How does an antibody grip a surface that is both acidic and oily? The site on this target, an EthD family reductase from Actinomycetota, is largely helical and sets carboxylates right beside hydrophobic side chains. Charged groups need partners to make up for the water they lose, while oily ones need a close fit.

The target sequence: MIKTVTLLARRPDLTSEQFHDHWKNVHAPLVLAMSRVRRYVQCRPLVVPGREAPCDGVAEVWYDSVEDFLATADSPEYERLLDDEKNFMGAKTQDSVFVIVEEDEILAG

The starting antibody Fv: VH: EVKLEESGAELVRPGASVTLSCAASGYTFTNDTVHWVKQPPVGGLEWIGTLNLRFGLTAYNQNFKGRATLTADKSSSTAYMELRSLTSEDSAVYYCTRLGRYSSSDYYYKVTEYWGQGTSVTVSS VL: DIQMTQSPSSLSASLGGKVTITCQSSQDIEGYLGWYQHKPGKGPRLLIHYTSSLQPDIPSRFSGSGSGRDYSFSISNLEPEDTATYYCLQRNVFPRTFGAGTKLELK

The two are predicted to dock like this:
């Protein structure tokens, strides 16, 4: 079981509300169309006084293996997902955060 | 015009290593995927492995795991395959390919797929 | 690993005729199967992707069908240039696996 973690930035011309609405109601169904996805979580940053959030959202996606993620990335469903990113996400930079991880569950729950 | 240009024929001894190259032009290489395929003199095509440049990840056929290494140089748009510990069974034509992917503008209509011309490797004593 | 059982291993056929080649996968591949033509001295050429979707430059006398684990490929109105080896390739999972190939010769 592996997980991808992506920090999302909204397209500058969208409000936070427009970004999250598109992400949840338009983009999420495209993720669910990918048959190898085992779990999908959208994380919305809380407003914390005195602490500026580094992103507008965090996407967590689980797959059984790296090979399943690669097979997903090489699929027509993934192309549709990438095409939709232009509708709500800002331009990615060299510093954009994307990581593939294994989880060590230290405490269940 | 899209082109995958492979390196020239190789004659090598058993136990040696060889590195084959595949230079891409006419499309965006840096975020795409390259596959390598073996065509032996007798028998059918065999997938060797995949390098996904977008995520920097590889997958290998178990028959080649530990003997094949896939790399790329994004600045020259060139993919490489190193094969180690060669035997006569490795004598084959080796293709690099961008196996069929849907473009973002050609959803289920058109799969863009390109193959190199092949590199002949002969392993003999 | 998904095994692809391709039949027949070879065919002889007459010009203007029709041939059918089959591939059976060891698991459901959800239609992620392509058909390839391979001629000596050239790289393989994709004819059909996703079971039945014909590439734009490929004549309509080539066709594909199937679902689940059972897939078929046909060539009608055979022409001399159709002499080649044909392969199926599954792209549902890694490792990517080819069928063993079908060598087509025209009489």
């Amino acid at each position: 079981m592996i997980k991808t973690v992506t920090l999302l930035a909204r397209r500058p011309d969208l409000t936070s509300e427009q970004f999250h609405d598109h992400w949840k109601n338009v983009h999420a169904p495209l993720v669910l169309a990918m048959s190898r996805v085992r779990r999908y979580v959208q994380c919305r940053p809380l407003v914390v006084p005195g602490r500026e959030a580094p992103c507008d959202g965090v996407a967590e996606v689980w797959y059984d293996s790296v090979e399943d993620f690669l097979a997903t990335a090489d699929s027509p469903e993934y192309e549709r997902l990438l095409d939709d990113e232009k509708n709500f996400m800002g331009a990615k930079t060299q510093d954009s955060v994307f990581v593939i991880v294994e989880e060590d569950e230290i405490l269940a729950g | 015009e899209v082109k995958l240009e492979e390196s020239g024929a190789e004659l090598v001894r058993p136990g040696a290593s060889v590195t084959l190259s595949c230079a891409a032009s006419g499309y965006t290489f840096t975020n795409d995927t390259v596959h390598w395929v073996k065509q032996p003199p007798v028998g059918g095509l065999e997938w060797i492995g995949t390098l996904n440049l977008r995520f920097g990840l590889t997958a290998y056929n178990q028959n080649f795991k530990g003997r094949a290494t896939l790399t790329a140089d994004k600045s020259s748009s060139t993919a490489y395959m190193e094969l180690r510990s060669l035997t006569s069974e490795d004598s084959a034509v080796y293709y690099c390919t961008r196996l069929g992917r849907y473009s973002s503008s050609d959803y289920y209509y058109k799969v863009t797929e390109y193959w190199g011309q092949g590199t002949s490797v002969t392993v003999s004593s | 690993d998904i095994q692809m059982t391709q039949s027949p291993s070879s065919l002889s056929a007459s010009l203007g005729g029709k041939v059918t080649i089959t591939c059976q996968s060891s698991q459901d591949i959800e239609g992620y199967l392509g058909w390839y033509q391979h001629k000596p001295g050239k790289g393989p050429r994709l004819l059909i992707h996703y079971t039945s979707s014909l590439q734009p430059d490929i004549p309509s006398r080539f066709s594909g069908s199937g679902s689940g684990r059972d897939y078929s490929f046909s060539i009608s109105n055979l022409e001399p240039e159709d002499t080649a080896t044909y392969y199926c390739l599954q792209r549902n999972v890694f490792p990517r696996t080819f069928g063993a190939g079908t060598k087509l010769e025209l009489k």

Antibody residues are marked HC (heavy chain) or LC (light chain) and numbered sequentially along each chain; unmarked residues belong to the target. All structures and binding changes here come from computer prediction, with no lab measurements. Each design is built on, and compared with, the best so far, called the working design.

Problem: Up, down or flat: what does LC Y32H do to predicted binding?

Solution: Up. The histidine, in the first LC loop, keeps the tyrosine's hydrogen bond to E77 and also rests against P76, as LC Y50 now does. The smaller ring may fit this spot more snugly, outweighing losses that include the LC R91 salt bridge to D74. This becomes the working design.

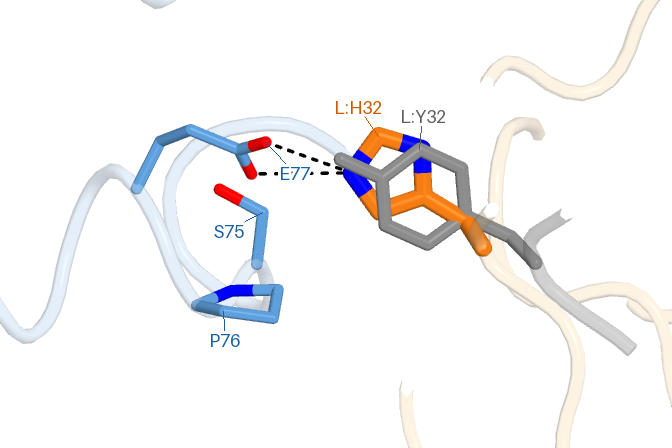
LC Y32H near S75, P76 and E77, with the old side chain gray, the new one orange and target residues blue. Here and below, any dashes link polar atoms that lie close in one sampled model; the discussion ignores those that don't recur across predictions.

Problem: True or false: HC T33I, L99R and R101Y together change predicted binding very little.

Solution: True. HC I33 presses on D74, which the threonine only grazed, and HC R99 forms salt bridges with D74 and E79. However, HC Y101 gives up the old arginine's bridge to E79. Gains and losses may simply cancel, and the working design stays.

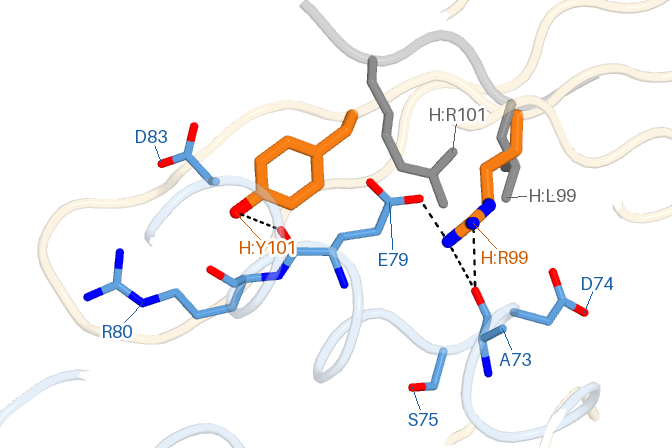
HC R101Y and L99R near A73, D74, E79 and D83, with the old binder laid onto the new pose.

Problem: Which way does predicted affinity move with HC R101Y alone?

Solution: Sharply downward. The tyrosine, in the third HC loop, hydrogen bonds to D83 and the E79 backbone, but the salt bridge is gone. The antibody shifts, and LC H32 loses both P76 and E77. With no arginine at HC 99 to compensate, the positive charge seems hard to spare. The mutation is set aside.

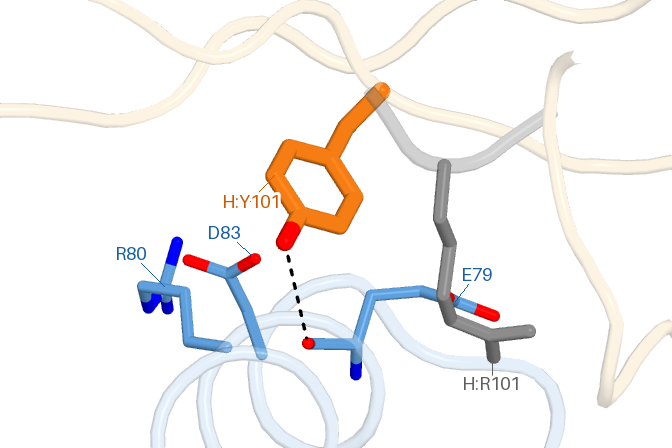
HC R101Y near E79, R80 and D83, with the old binder laid onto the new pose.

Problem: If only predicted improvements make the cut, does HC T33I, L99R and Y107G qualify?

Solution: It qualifies; predicted binding goes up. HC I33 again sits against D74 and HC R99 bridges D74 and E79, this time with HC R101 retained. HC N31 gains hydrogen bonds to E79 and the A73 backbone, while HC 107 has no lasting contact before or after. Two arginines plausibly suit these clustered acids, though the glycine could also help by changing the loop. All three mutations enter the working design.

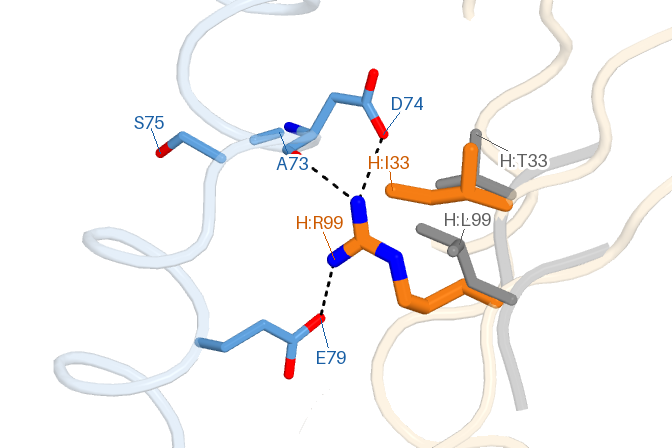
HC L99R and T33I near A73, D74, S75 and E79.

Problem: Is predicted binding up, down or flat with HC N31F, I33H, F55A and T58W?

Solution: Down. In the second HC loop, HC F55 lay against F69, Y78 and F98, and alanine holds only F69 of that aromatic cluster while picking up I100. HC F31 forfeits the asparagine's hydrogen bonds, and HC W58 merely brushes L70. HC H33 adds contacts, but the pose moves and HC R99 loses D74. The missing ring is one likely cause among several. None of these is kept.

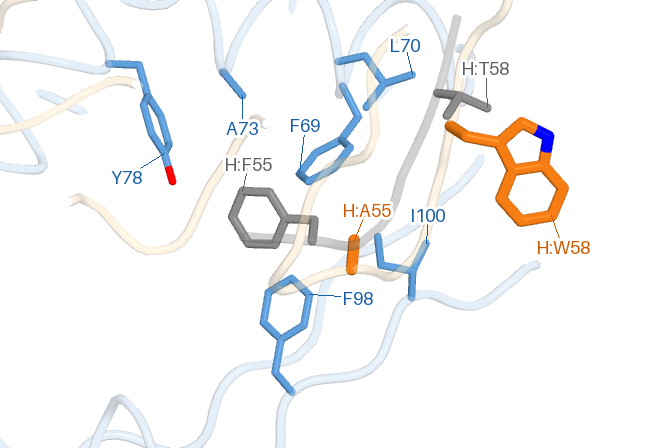
HC F55A and T58W near F69, L70, Y78, F98 and I100.

Problem: True or false: HC V34I makes little difference to predicted binding.

Solution: True. Neither valine nor isoleucine at this position in the first HC loop holds a contact with the target, so the extra carbon probably has little to act on. A few other contacts come and go, and the working design is unchanged.

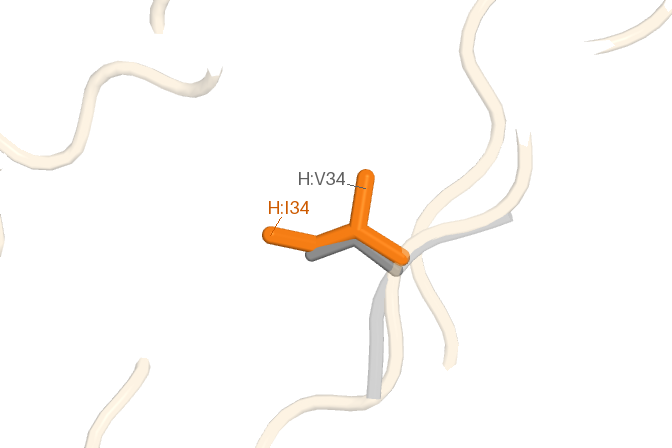
HC V34I, with no target residue close enough to draw.

Problem: In which direction do HC G56D, R101Y and Y109V take predicted affinity?

Solution: Nowhere; it stays put. HC Y101 surrenders salt bridges to E79 and D83, HC V109 leaves P76, and HC 56 remains out of contact. These losses do not explain a level result, although HC R99 may now be supplying the charge. The working design stands.

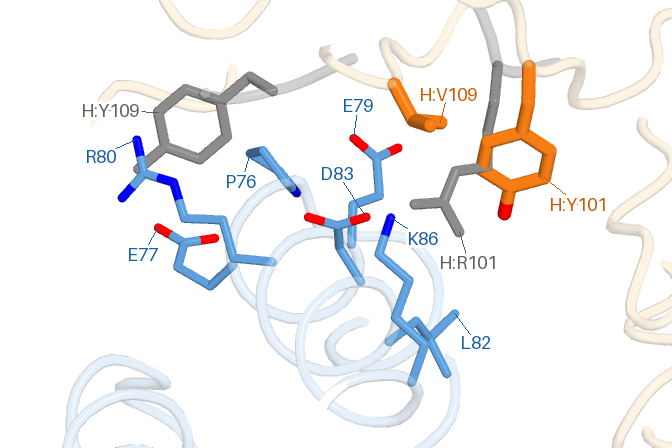
HC R101Y and Y109V near P76, E79, L82, D83 and K86.

Problem: Do HC I33E, R54K and V111Q with LC E30I earn a place as a predicted improvement?

Solution: They don't; predicted binding falls steeply. HC E33 puts a carboxylate beside D74, where isoleucine was neutral, and repulsion is a natural suspect. LC I30 also drops the hydrogen bond to S35, HC K54 loses the arginine's faint contacts, and HC N31 loses its hydrogen bonds. A new one from HC Q111 to E79 does not rescue the design.

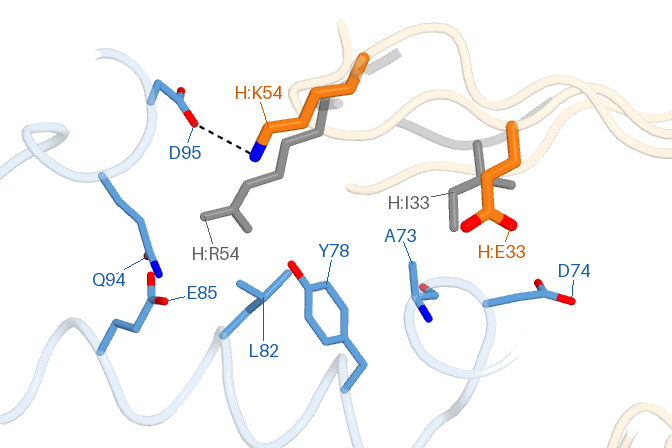
HC I33E and R54K near D74, Y78, L82 and E85.

Problem: Up, down or flat for predicted binding: HC H35N, N52L and V111K with LC H32V?

Solution: Down. Two histidines that hydrogen bonded to acids are gone: HC N35 no longer reaches D74, and LC V32 leaves E77 and P76. HC L52 adds F69 to its L70 contact, but HC K111 touches E79 without forming a salt bridge, and the pose shifts. Leaving acids with fewer partners probably contributes. The working design is retained.

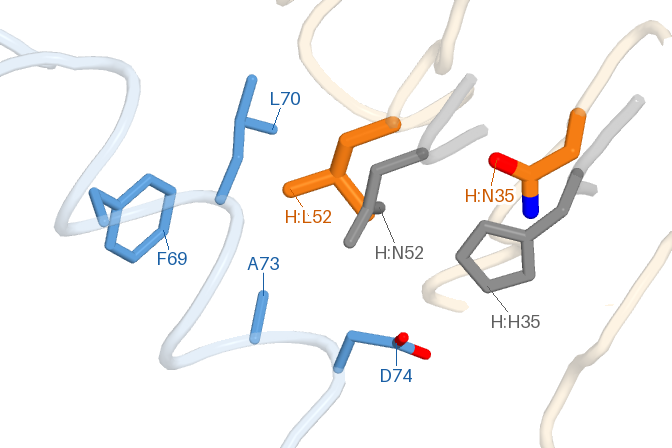
HC N52L and H35N near F69, L70, A73 and D74.

Problem: True or false: HC A59Q, Y108V and Y109E with LC E30Y leave predicted binding about where it is.

Solution: False; the prediction deteriorates badly. HC E109 trades a tyrosine's contact with P76 for a negative charge near D83, another likely repulsion. HC V108 lets go of R80, LC Y30 loses S35, and HC N31 again loses its hydrogen bonds, while HC Q59 gains contact with L70. The blame cannot be pinned on one mutation, and all four are dropped.

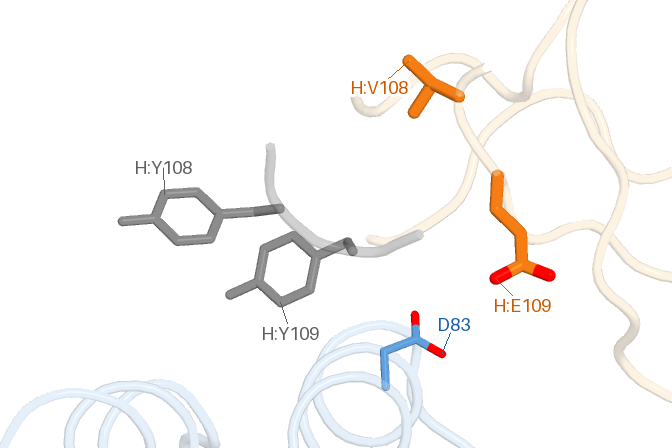
HC Y109E and Y108V near D83, with the old binder laid onto the new pose.

Problem: Where does predicted affinity head with HC N31T, R101W and Y109N plus LC R96P?

Solution: Downward. HC W101 lies against E79 but cannot replace the salt bridges to E79 and D83. LC P96 abandons the bridge to D74, although LC R91 forms one. HC T31 loses the asparagine's contacts, and HC N109 moves from P76 to D83. Removing two arginines from an acidic interface is a plausible cost. Nothing is carried forward.

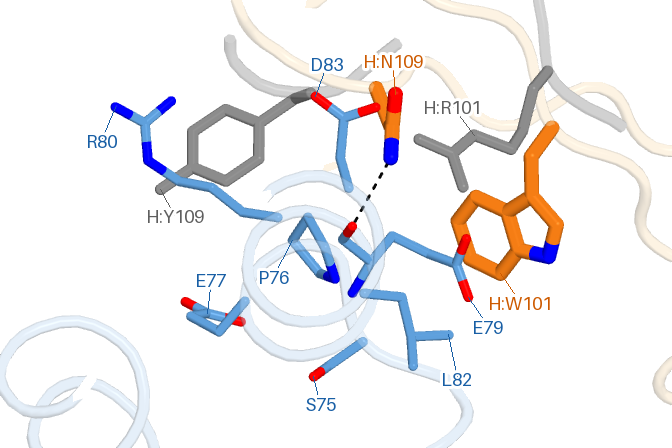
HC R101W and Y109N near P76, E79 and D83.

Problem: Does HC S103V with LC S53K, N92V and F94L pass as a predicted improvement?

Solution: It passes; predicted binding rises. In the third LC loop, LC V92 gives up hydrogen bonds to R36, and LC E30 forms a salt bridge with that arginine instead. LC L94 rests on E67, whereas the phenylalanine covered L70 and A71. HC 103 and LC 53 stay clear of the target. The new charge pair may help, but with LC H32 also losing some packing, the contacts explain the gain only partly. This is the new working design.

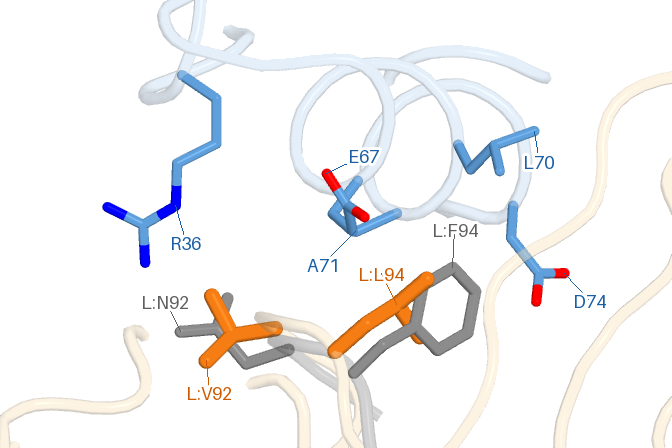
LC F94L and N92V near R36, E67, L70 and A71.

Problem: With HC N52L and L57Y plus LC Y50F and L94F, is predicted binding up, down or flat?

Solution: Far down. HC L52 barely reaches L70, and the bulkier HC Y57 leaves F69 and L70 for V66. LC F50 lacks the hydroxyl that bonded to E77. LC F94 regains L70, but the pose shifts and HC F55 loses F69. Both designs containing HC N52L have shifted and fared worse, which suggests, without proving, that shape matters here more than added oiliness. The working design stays.

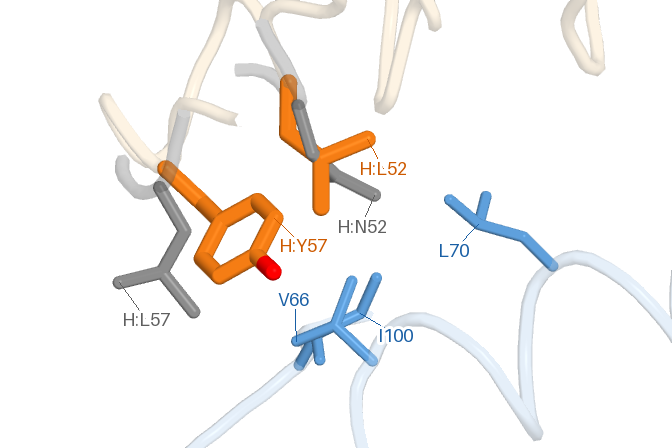
HC L57Y and N52L near V66, L70 and I100, with the old binder laid onto the new pose.

Problem: True or false: HC T28D, R101Y and Y108N hardly alter predicted binding.

Solution: True. HC Y101 still leans on E79, though without the salt bridges to E79 and D83. HC 28 and HC 108 have no stable contact before or after. Once again, losing this arginine appears tolerable when HC R99 is present. These mutations are not adopted.

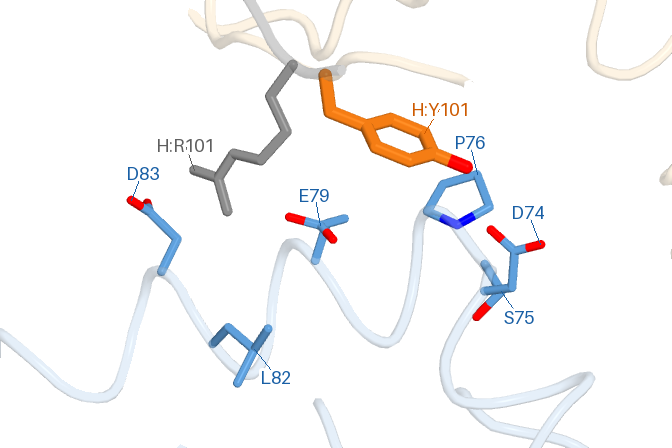
HC R101Y near D74, P76, E79 and D83.

Problem: Which way does predicted affinity go with HC R101Y, Y108N and Y109V plus LC R91T?

Solution: Upward. HC Y101 now hydrogen bonds to both the side chain and backbone of D74 and lies along S75, P76 and E79. HC V109 keeps E79 and R80 and swaps D83 for P76, while HC N108 and LC T91, previously out of contact, only graze the target. HC V103 reaches D83, and the HC G107 backbone bonds to R80. Both HC R99 and HC 101 lose their salt bridges, so a closer fit seems to replace charge pairing. The smaller neighbors may let the tyrosine settle, but no design isolates that effect. All four mutations are kept.

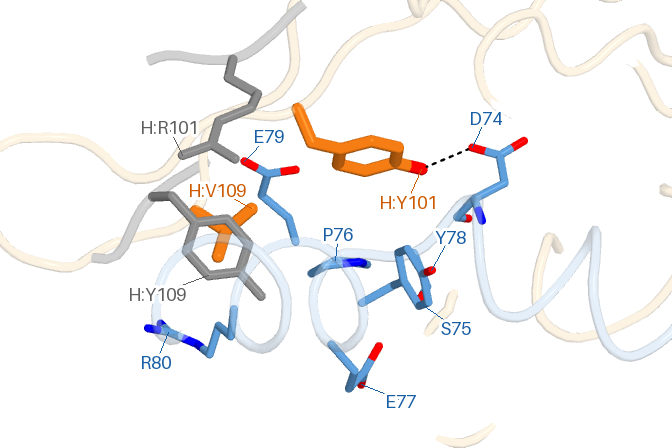
HC R101Y and Y109V near D74, S75, P76, E79 and R80.

That last design is the best overall, predicted to bind far better than the start, with a confidently modelled interface. It carries HC T33I, L99R, R101Y, S103V, Y107G, Y108N and Y109V, along with LC Y32H, S53K, R91T, N92V and F94L.

Its sequence: VH: EVKLEESGAELVRPGASVTLSCAASGYTFTNDIVHWVKQPPVGGLEWIGTLNLRFGLTAYNQNFKGRATLTADKSSSTAYMELRSLTSEDSAVYYCTRRGYYVSSDGNVKVTEYWGQGTSVTVSS VL: DIQMTQSPSSLSASLGGKVTITCQSSQDIEGHLGWYQHKPGKGPRLLIHYTSKLQPDIPSRFSGSGSGRDYSFSISNLEPEDTATYYCLQTVVLPRTFGAGTKLELK

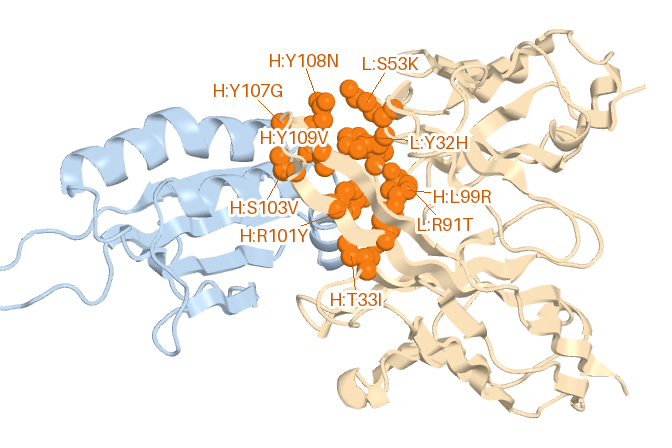
The final complex, with the target pale blue, the binder pale orange and side chains that differ from the start as orange spheres.

So what does this target want? For its oily patch, the predictions favor an aromatic ring at HC 55 against F69, A73, Y78 and F98, with leucine at HC 57 and asparagine at HC 52 beside L70. For its acids, they favor hydrogen bond donors and positive charge: HC H35, HC Y101 and LC R96 around D74, with neutral HC I33 alongside, and LC H32 and LC Y50 at E77. E79 takes either an arginine or close packing from HC Y101, HC V103 and HC V109. A negative charge fits at LC 30, facing S35 and R36.

The predictions argue against placing carboxylates next to D74 or D83, shrinking HC F55 or crowding its neighbors, and stripping an acid of its partner without a replacement. Most of these lessons come from combined mutations, and context matters: HC R101Y is a large predicted loss on its own in an earlier background, yet part of the best design here.